# Side-chain substitutions in a minibinder against a putative gamma-glutamylcyclotransferase

A tryptophan on a loop marked one end of the site on the target, a putative gamma-glutamylcyclotransferase from the PVC group. The rest of the site mixed aromatic, aliphatic and charged residues, and a 94-residue minibinder met it with three helices.

Target sequence: MSYMNLFAYGTLMWPEVLESVTGRRIAGTAAVLRGYRRLRVKGEHYPVVVPSSADCVEGVLYCGLTMQEFRLLDDFEGDQYDRIEADIGDDTAFVYVLSSDWKHIADSQRWNPEDLKPEQLAEFCSEYCGWDKIRD

Starting binder sequence: PSLSDEEFEKKLRELAEILVKTAKETLKYAKEKGMTDSEARILLRNIGMKMIDEEYEKVAELIGEAFIEKAKEWKHKAKEFFFVALALIMTASR

Folding the sequences together gives this model.
């Protein structure tokens, strides 16, 4: 069985969110992606990464994902992202980067991972009605 | 044959409400059947993705090919909401 790694820089940095996508718990470790910049999606609170030679992104490395799990991640990410291979320290990992066809959705404002604390995720959900139904 | 930003947001709120209700009911069913957390997450993910895909198809047909990028942005926002909500629902169920 082939195993592959994932570098996560947005909501998937939370293992509970990755688990909701893949169906199993995978432990992650802190890691850095070089050559990219993390930006907000315009009008949204989730991020993209775009090439930027002088920048780096702090995130999470998950190891040992299966091809089936990457099919599930591809469905989650959709057409707006390309899955590419990158070096993460001594490891290689897949990264979902903003597709060049979708450059226009990236904001100039950097995305701050502090924006996705559990309390802030609850506020994000409440904007769409129904978070009070989730909480209880 | 197009939707305003407010109409897209209203459709997202309506879908989000149904997604949350369905996820909670399905989780209750999964627990009653003795499913593991992993089995329940797979079931809930599959149901939620199907609901999002079906609603996306209706929106895409309504708006037409010329504006399909806006429908795809809407779909991605629905997916981000659903998987964050699912993570919160499953965590609260412990």
């Amino acid at each position: 069985m082939s195993y592959m790694n994932l570098f996560a820089y947005g909501t998937l940095m939370w293992p509970e969110v990755l688990e909701s996508v893949t169906g199993r718990r995978i432990a992650g470790t802190a890691a850095v992606l070089r050559g990219y910049r993390r930006l907000r999606v315009k009008g949204e609170h989730y991020p993209v990464v775009v090439p930027s030679s002088a920048d780096c992104v702090e995130g999470v490395l998950y190891c040992g994902l299966t091809m089936q799990e990457f099919r599930l991640l591809d469905d989650f990410e959709g057409d707006q992202y390309d899955r590419i291979e990158a070096d993460i320290g001594d490891d290689t990992a897949f990264v979902y980067v903003l597709s060049s066809d979708w450059k226009h959705i990236a904001d100039s404002q950097r995305w701050n991972p502090e924006d996705l604390k559990p309390e802030q995720l609850a506020e994000f959900c409440s904007e769409y009605c129904g978070w009070d139904k989730i909480r209880d | 044959p197009s939707l305003s930003d407010e109409e897209f947001e209203k459709k997202l709120r309506e879908l989000a409400e149904i997604l949350v209700k369905t996820a909670k009911e399905t989780l209750k069913y999964a627990k009653e059947k003795g499913m593991t957390d992993s089995e329940a997450r797979i079931l809930l993910r599959n149901i939620g993705m199907k609901m999002i895909d079906e609603e996306y198809e209706k929106v895409a047909e309504l708006i037409g090919e010329a504006f399909i990028e806006k429908a795809k942005e809407w779909k991605h926002k629905a997916k981000e909401f659903f998987f964050v909500a699912l993570a919160l629902i499953m965590t609260a169920s412990r």

All structures and effects on binding described here were computed from predicted models of the interface, and none was measured.

The binder's helix 3 made most of the contacts, running from the target's W102 past Y46 and F76 to S20. Helix 1 lay against target residues Y128 to I134, and helix 2 against target residues E19 to G23. Each variant was made from, and compared with, the working design, meaning the best binder so far.

Variant 1. K77->N + F83->K changed two helix 3 residues. K77 had formed a salt bridge with target E44, and F83 had rested against target S20, V21 and F76. The predicted effect was strongly negative, and the binder could not be placed reliably. Burying a charge in a largely nonpolar patch was a likely cause, although losing the salt bridge may also have mattered.

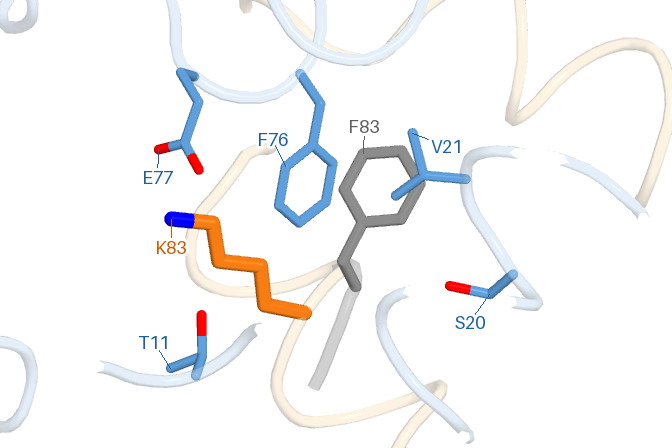
F83->K is shown near target S20, V21 and F76, with the old side chain gray, the new one orange and target residues blue. Here and below, any dashes link polar atoms that lie close in one sampled model; only those that persist from model to model count as bonds in the text.

Variant 2. In F81->Y + A85->I, also on helix 3, the original ring had touched target C125 and Y128, while the alanine had only grazed target C125 and I134. A large predicted loss followed. The new tyrosine hydrogen-bonded to target E44 and met Y46 and F124, and the isoleucine lay against target C125 and C129. The added bulk may have displaced the ring, and several contacts elsewhere disappeared.

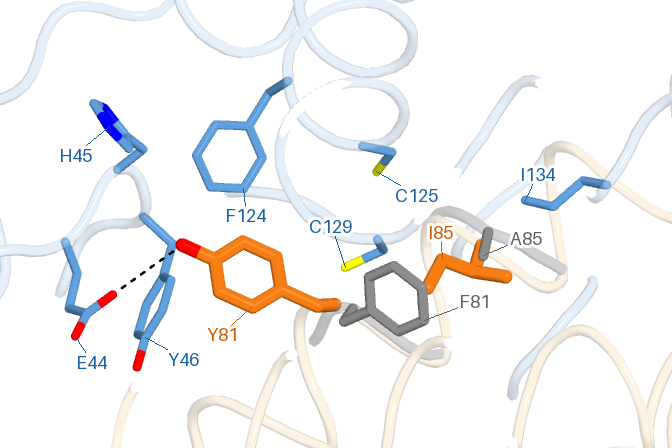
F81->Y + A85->I is shown with target E44, Y46, F124, C125 and C129.

Variant 3. E73->L replaced a helix 3 glutamate that had leaned on target W102. The predicted effect was positive, and the variant became the working design. Leucine kept that contact and added target Q80 and I105. A nonpolar side chain probably suited the tryptophan and isoleucine better than a carboxylate, which is costly to withdraw from water.

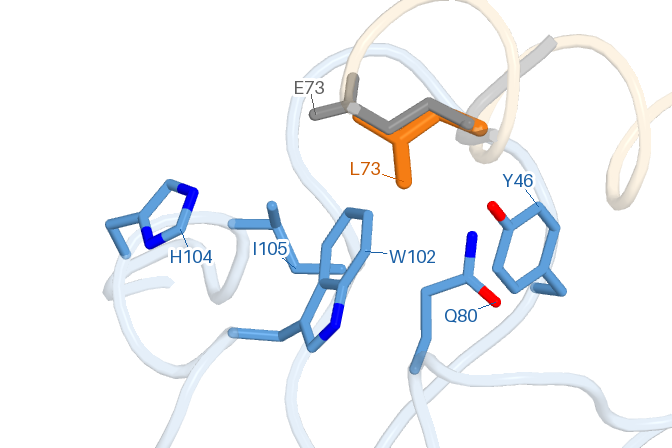
E73->L is shown with target Q80, W102 and I105.

Variant 4. S38->Q + A85->V altered a helix 2 serine, hydrogen-bonded to the backbone of target G23, and the alanine near target C125 and I134. The predicted effect was neutral, so neither substitution was kept. Glutamine made the same backbone bond, and valine sat more closely against the alanine's two neighbors without evident benefit.

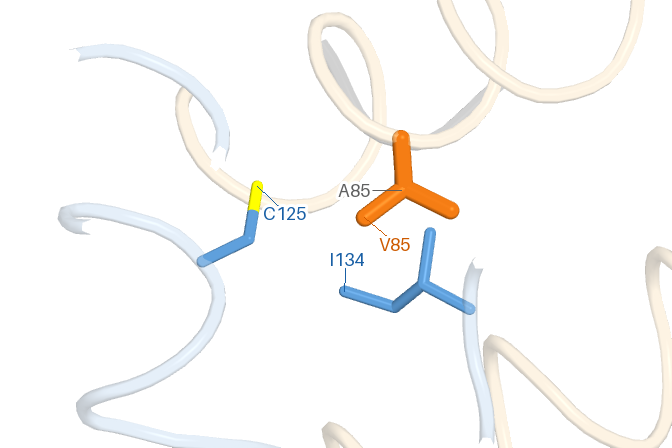
A85->V is shown with target C125 and I134.

Variant 5. A85->L alone enlarged the same alanine at the edge of target C125 and I134. Predicted binding was essentially unchanged, and the alanine stayed. Leucine reached target I134, suggesting that there was room for a larger side chain but little reward for supplying one.

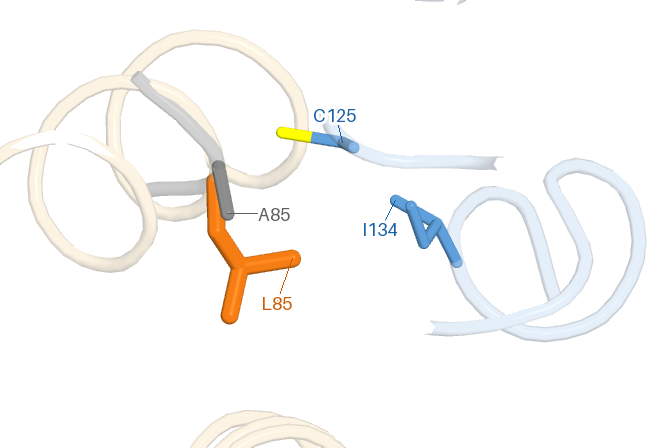
A85->L is shown with target C125 and I134.

Variant 6. K79->Q + E80->D shortened two neighbors on helix 3. K79 had lain against target F76 and hydrogen-bonded to the backbone of D75 and F76, while E80 had bonded to target T11 and touched Y46. The result was a large predicted loss. Glutamine kept only the bond to target F76, and aspartate scarcely reached the target. Both polar contacts may have depended on side-chain length, though their effects were not separated.

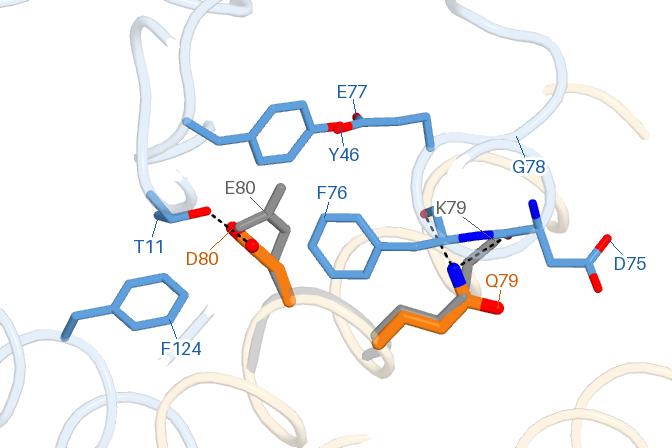
K79->Q + E80->D is shown with target T11, Y46, D75 and F76.

Variant 7. R13->K exchanged one basic residue for another on helix 1, where the arginine had rested on target Y128. There was neither a predicted gain nor a loss, and arginine was retained. Lysine met the same ring, which presumably accepted either long, flexible chain.

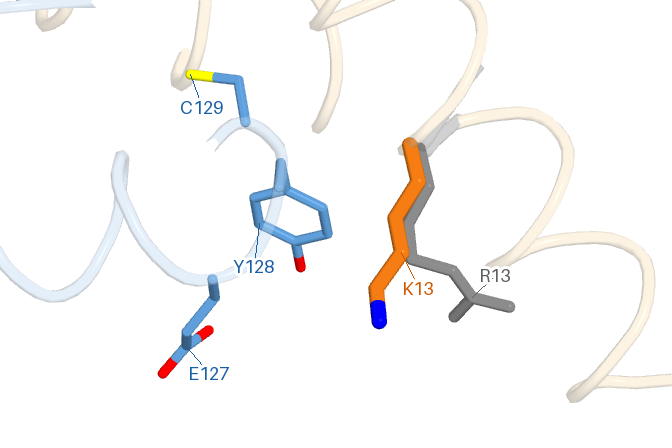
R13->K is shown with target E127, Y128 and C129.

Variant 8. K33->N + H76->F paired a helix 1 position that had no stable target contact with one on helix 3. H76 had touched target Y46 and E77 and hydrogen-bonded to the latter's backbone. The predicted loss was large, and no dependable arrangement of the complex emerged. Phenylalanine's ring cannot make that bond, so it was the likelier cause.

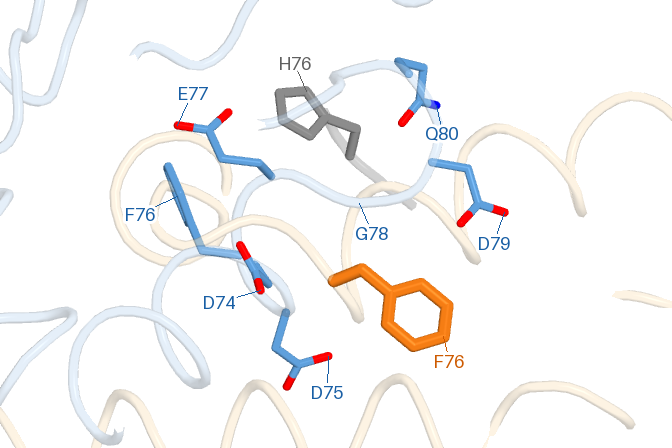
H76->F is overlaid on the earlier design's pose, near target F76, E77 and Q80.

Variant 9. R13->Y + L86->G replaced the arginine beside target Y128 and a helix 3 leucine that had covered target S20. The predicted effect was strongly negative, leaving the binder's position uncertain. Glycine offers no side chain for packing and tends to destabilize helices, but a poorly fitting tyrosine could also have contributed.

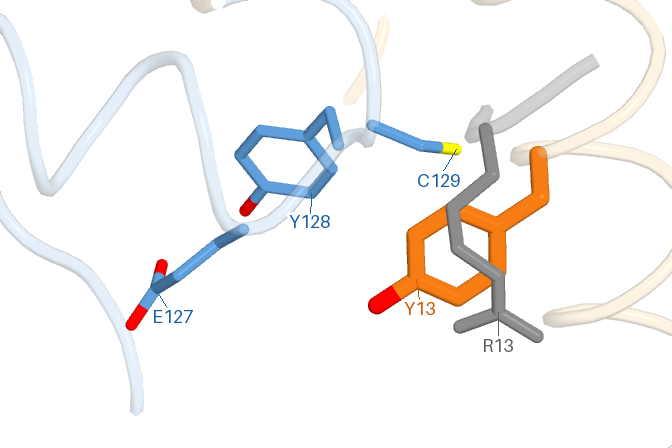
R13->Y is overlaid on the earlier design's pose, near target E127, Y128 and C129.

Variant 10. V20->Y + A85->L enlarged a helix 1 valine that had touched target I134, together with the nearby alanine. The predicted effect was neutral, and the working design stood. Tyrosine met target C129, K133 and I134, bonding to the backbone of the last two, while leucine reached target W131. Binder K24 lost its bonds to that same backbone, so one set of contacts apparently replaced another.

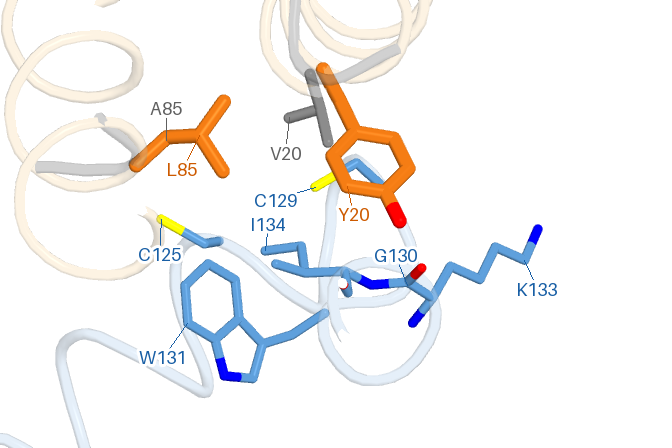
V20->Y + A85->L is shown with target C129, W131, K133 and I134.

Variant 11. K24->R + K77->R preserved two positive charges. K24, on helix 1, had hydrogen-bonded to the backbone of target K133 and I134, and K77 had paired with target E44 and bonded to Y128. A predicted gain made this the working design. R77 kept the salt bridge, whereas R24 held no stable contact in this model. The contacts did not explain the gain.

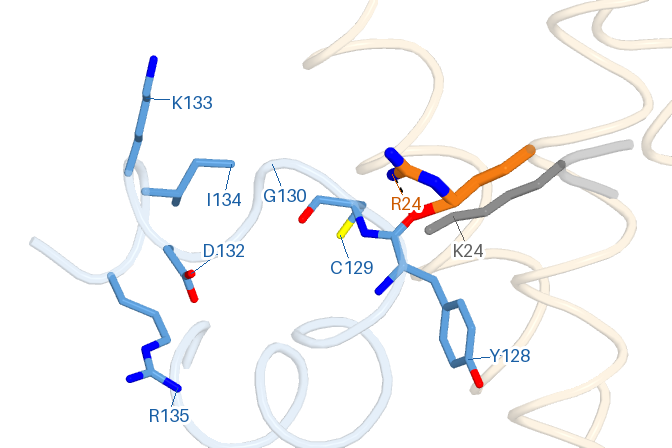
K24->R is shown with target D132, K133 and I134.

Variant 12. R45->M + H76->M removed two hydrogen-bond donors. R45, on helix 2, had bonded to the target backbone at V21 and T22 and touched L72, and H76 had bonded to it at F76 and E77. The pair produced a large predicted loss. M45 still touched target L72, and M76 lay against target Y46 and Y81, but the bonds were gone. Nonpolar packing seemed an inadequate replacement at one or both positions.

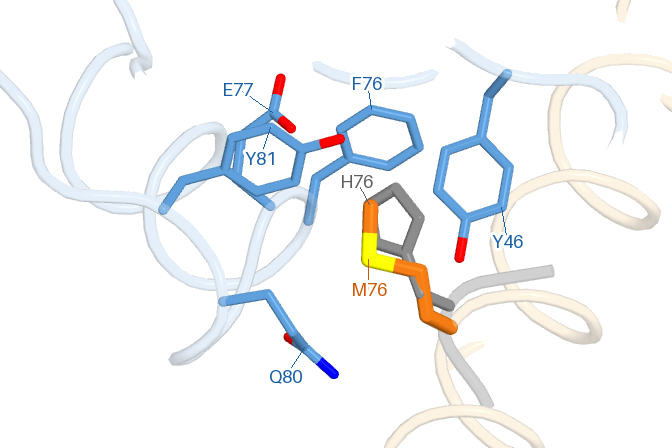
H76->M is shown with target Y46, F76, E77 and Y81.

Variant 13. R24->H changed the helix 1 arginine that had lacked a stable partner. Predicted binding stayed level, and arginine remained. Histidine bonded to the backbone of target K133 and I134 and touched D136. These peripheral bonds may have offered little advantage over bonds to water.

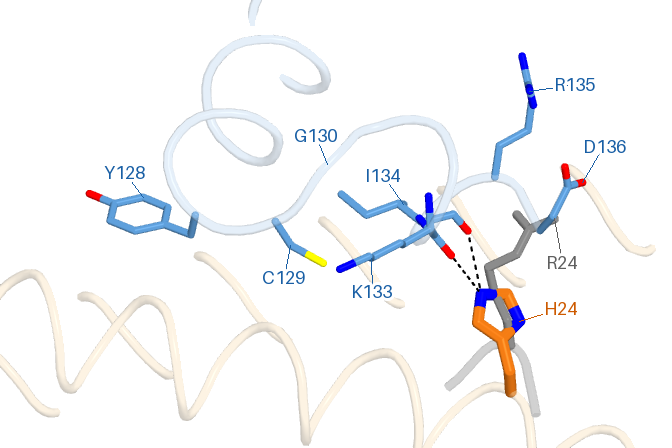
R24->H is shown with target K133, I134 and D136.

Variant 14. E80->Y + L86->F put rings in place of the glutamate bonded to target T11 and the leucine on target S20. The predicted effect was neutral, and neither was carried forward. Tyrosine fitted against target T11, H45, Y46 and F124, while phenylalanine stayed on S20. Broader packing may have compensated for the lost hydrogen bond, something the short aspartate of variant 6 could not offer.

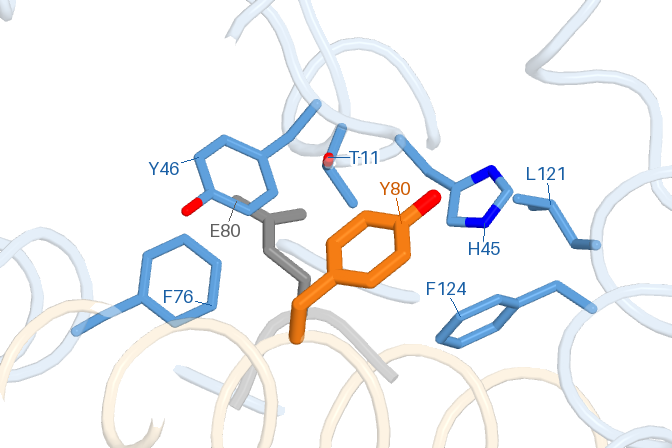
E80->Y is shown with target T11, H45, Y46 and F124.

Variant 15. L73->D + H76->G replaced the leucine against target Q80, W102 and I105 and the histidine against target Y46 and E77. The predicted effect was strongly negative, with no trustworthy placement of the binder. A charge beside the nonpolar patch, the missing histidine bonds and a more flexible helix could each have played a part.

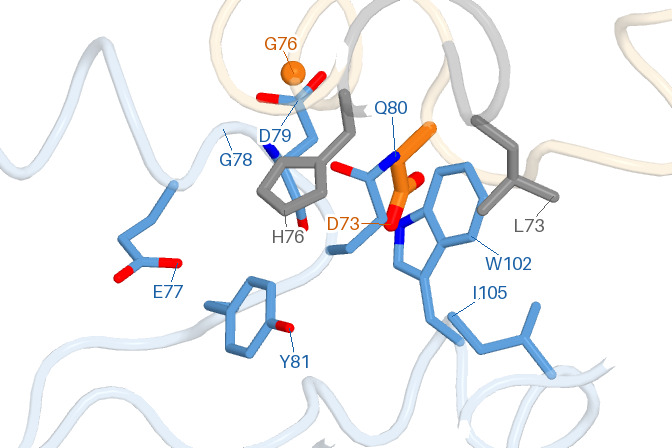
L73->D + H76->G is overlaid on the earlier design's pose, near target E77, Q80, W102 and I105.

Variant 16. L86->K changed only the leucine covering target S20. It gave a predicted loss, although lysine hydrogen-bonded to that serine's backbone. Since phenylalanine had been tolerated here in variant 14, nonpolar cover appeared to be worth more than a bond from a charged group.

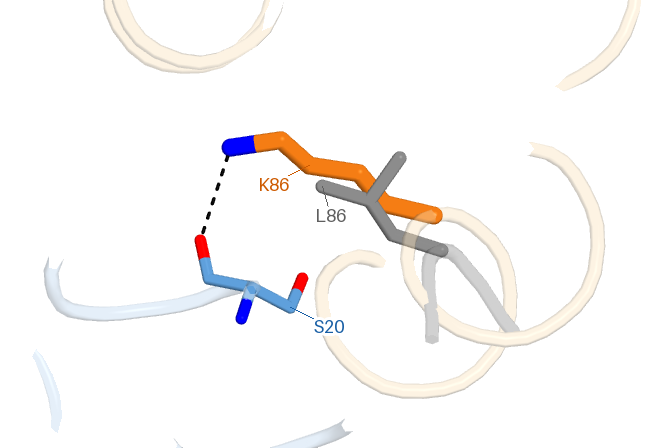
L86->K is shown with target S20.

Variant 17. E69->L + A85->L altered a helix 3 glutamate that had touched target W102 and hydrogen-bonded to H104, along with the alanine near target C125. The predicted effect was negative. L69 met target W102 and I105, and L85 met target I134. Because A85->L alone had been neutral in an earlier working design, the lost bond to H104 was the more plausible cause.

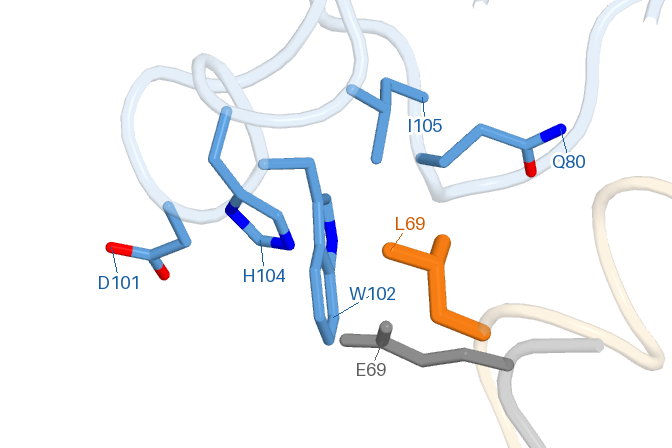
E69->L is shown with target W102, H104 and I105.

Variant 18. R41->I + L44->I lay on helix 2, where R41 had formed a salt bridge with target E19 and L44 had made no lasting target contact. The outcome was a predicted gain, and both entered the working design. I41 rested against target E19, S20 and G23, while I44 still lacked a partner. Binder I42 and M49 gained contacts with target G23 and D75, respectively, and the backbone of binder F83 bonded to target S20. The helix may have settled more closely, though neither substitution was tested alone.

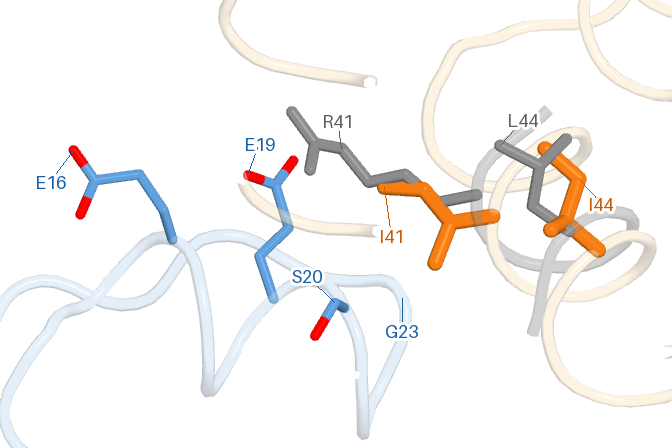
R41->I + L44->I is shown with target E19, S20 and G23.

Variant 19. F81->I replaced the helix 3 ring that had contacted target F124, C125, Y128 and C129. Predicted binding was about the same, and phenylalanine was retained. Isoleucine touched only target F124 and Y128, suggesting that nonpolar contact with those two rings was sufficient.

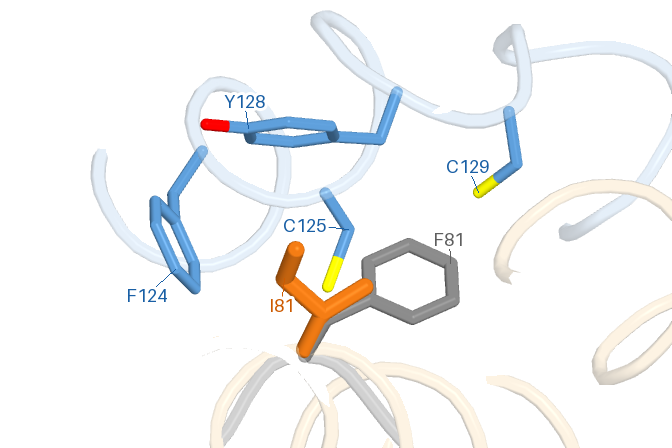
F81->I is shown with target F124, C125, Y128 and C129.

The best design overall was variant 18, which carried K24->R + R41->I + L44->I + E73->L + K77->R. It showed a large predicted gain over the start, and its interface was modelled with confidence.

Final binder sequence: PSLSDEEFEKKLRELAEILVKTARETLKYAKEKGMTDSEAIILIRNIGMKMIDEEYEKVAELIGEAFIEKAKLWKHRAKEFFFVALALIMTASR

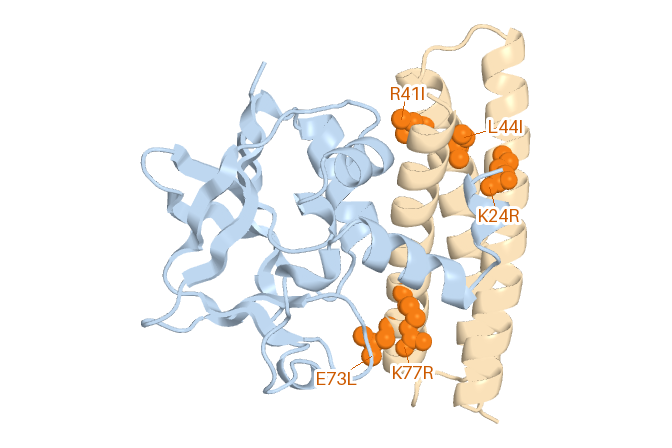
The final complex is shown with the target pale blue, the binder pale orange and side chains that differ from the start as orange spheres.

The predictions favored an interface carried by helix 3, with nonpolar side chains at binder position 73 against target W102 and I105, at 81 against target F124 and Y128, at 83 against target V21 and F76, and at 86 over target S20. On helix 2, they favored isoleucines at 41 and 44, taken as a pair.

Among polar residues, the favored designs kept binder R45, H76 and K79 as donors to the target backbone, E69 beside target H104, and a basic residue at 77 opposite target E44. Binder position 80 seemed to need enough length to reach target T11 and Y46. Most of these preferences were inferred from paired substitutions.

The changes to avoid, as predicted, were charges at binder positions 73, 83 and 86, glycine within helix 3, tyrosine at 81 combined with isoleucine at 85, and removal of those three donors. Extra contacts at binder positions 20, 24 and 85 brought no predicted gain.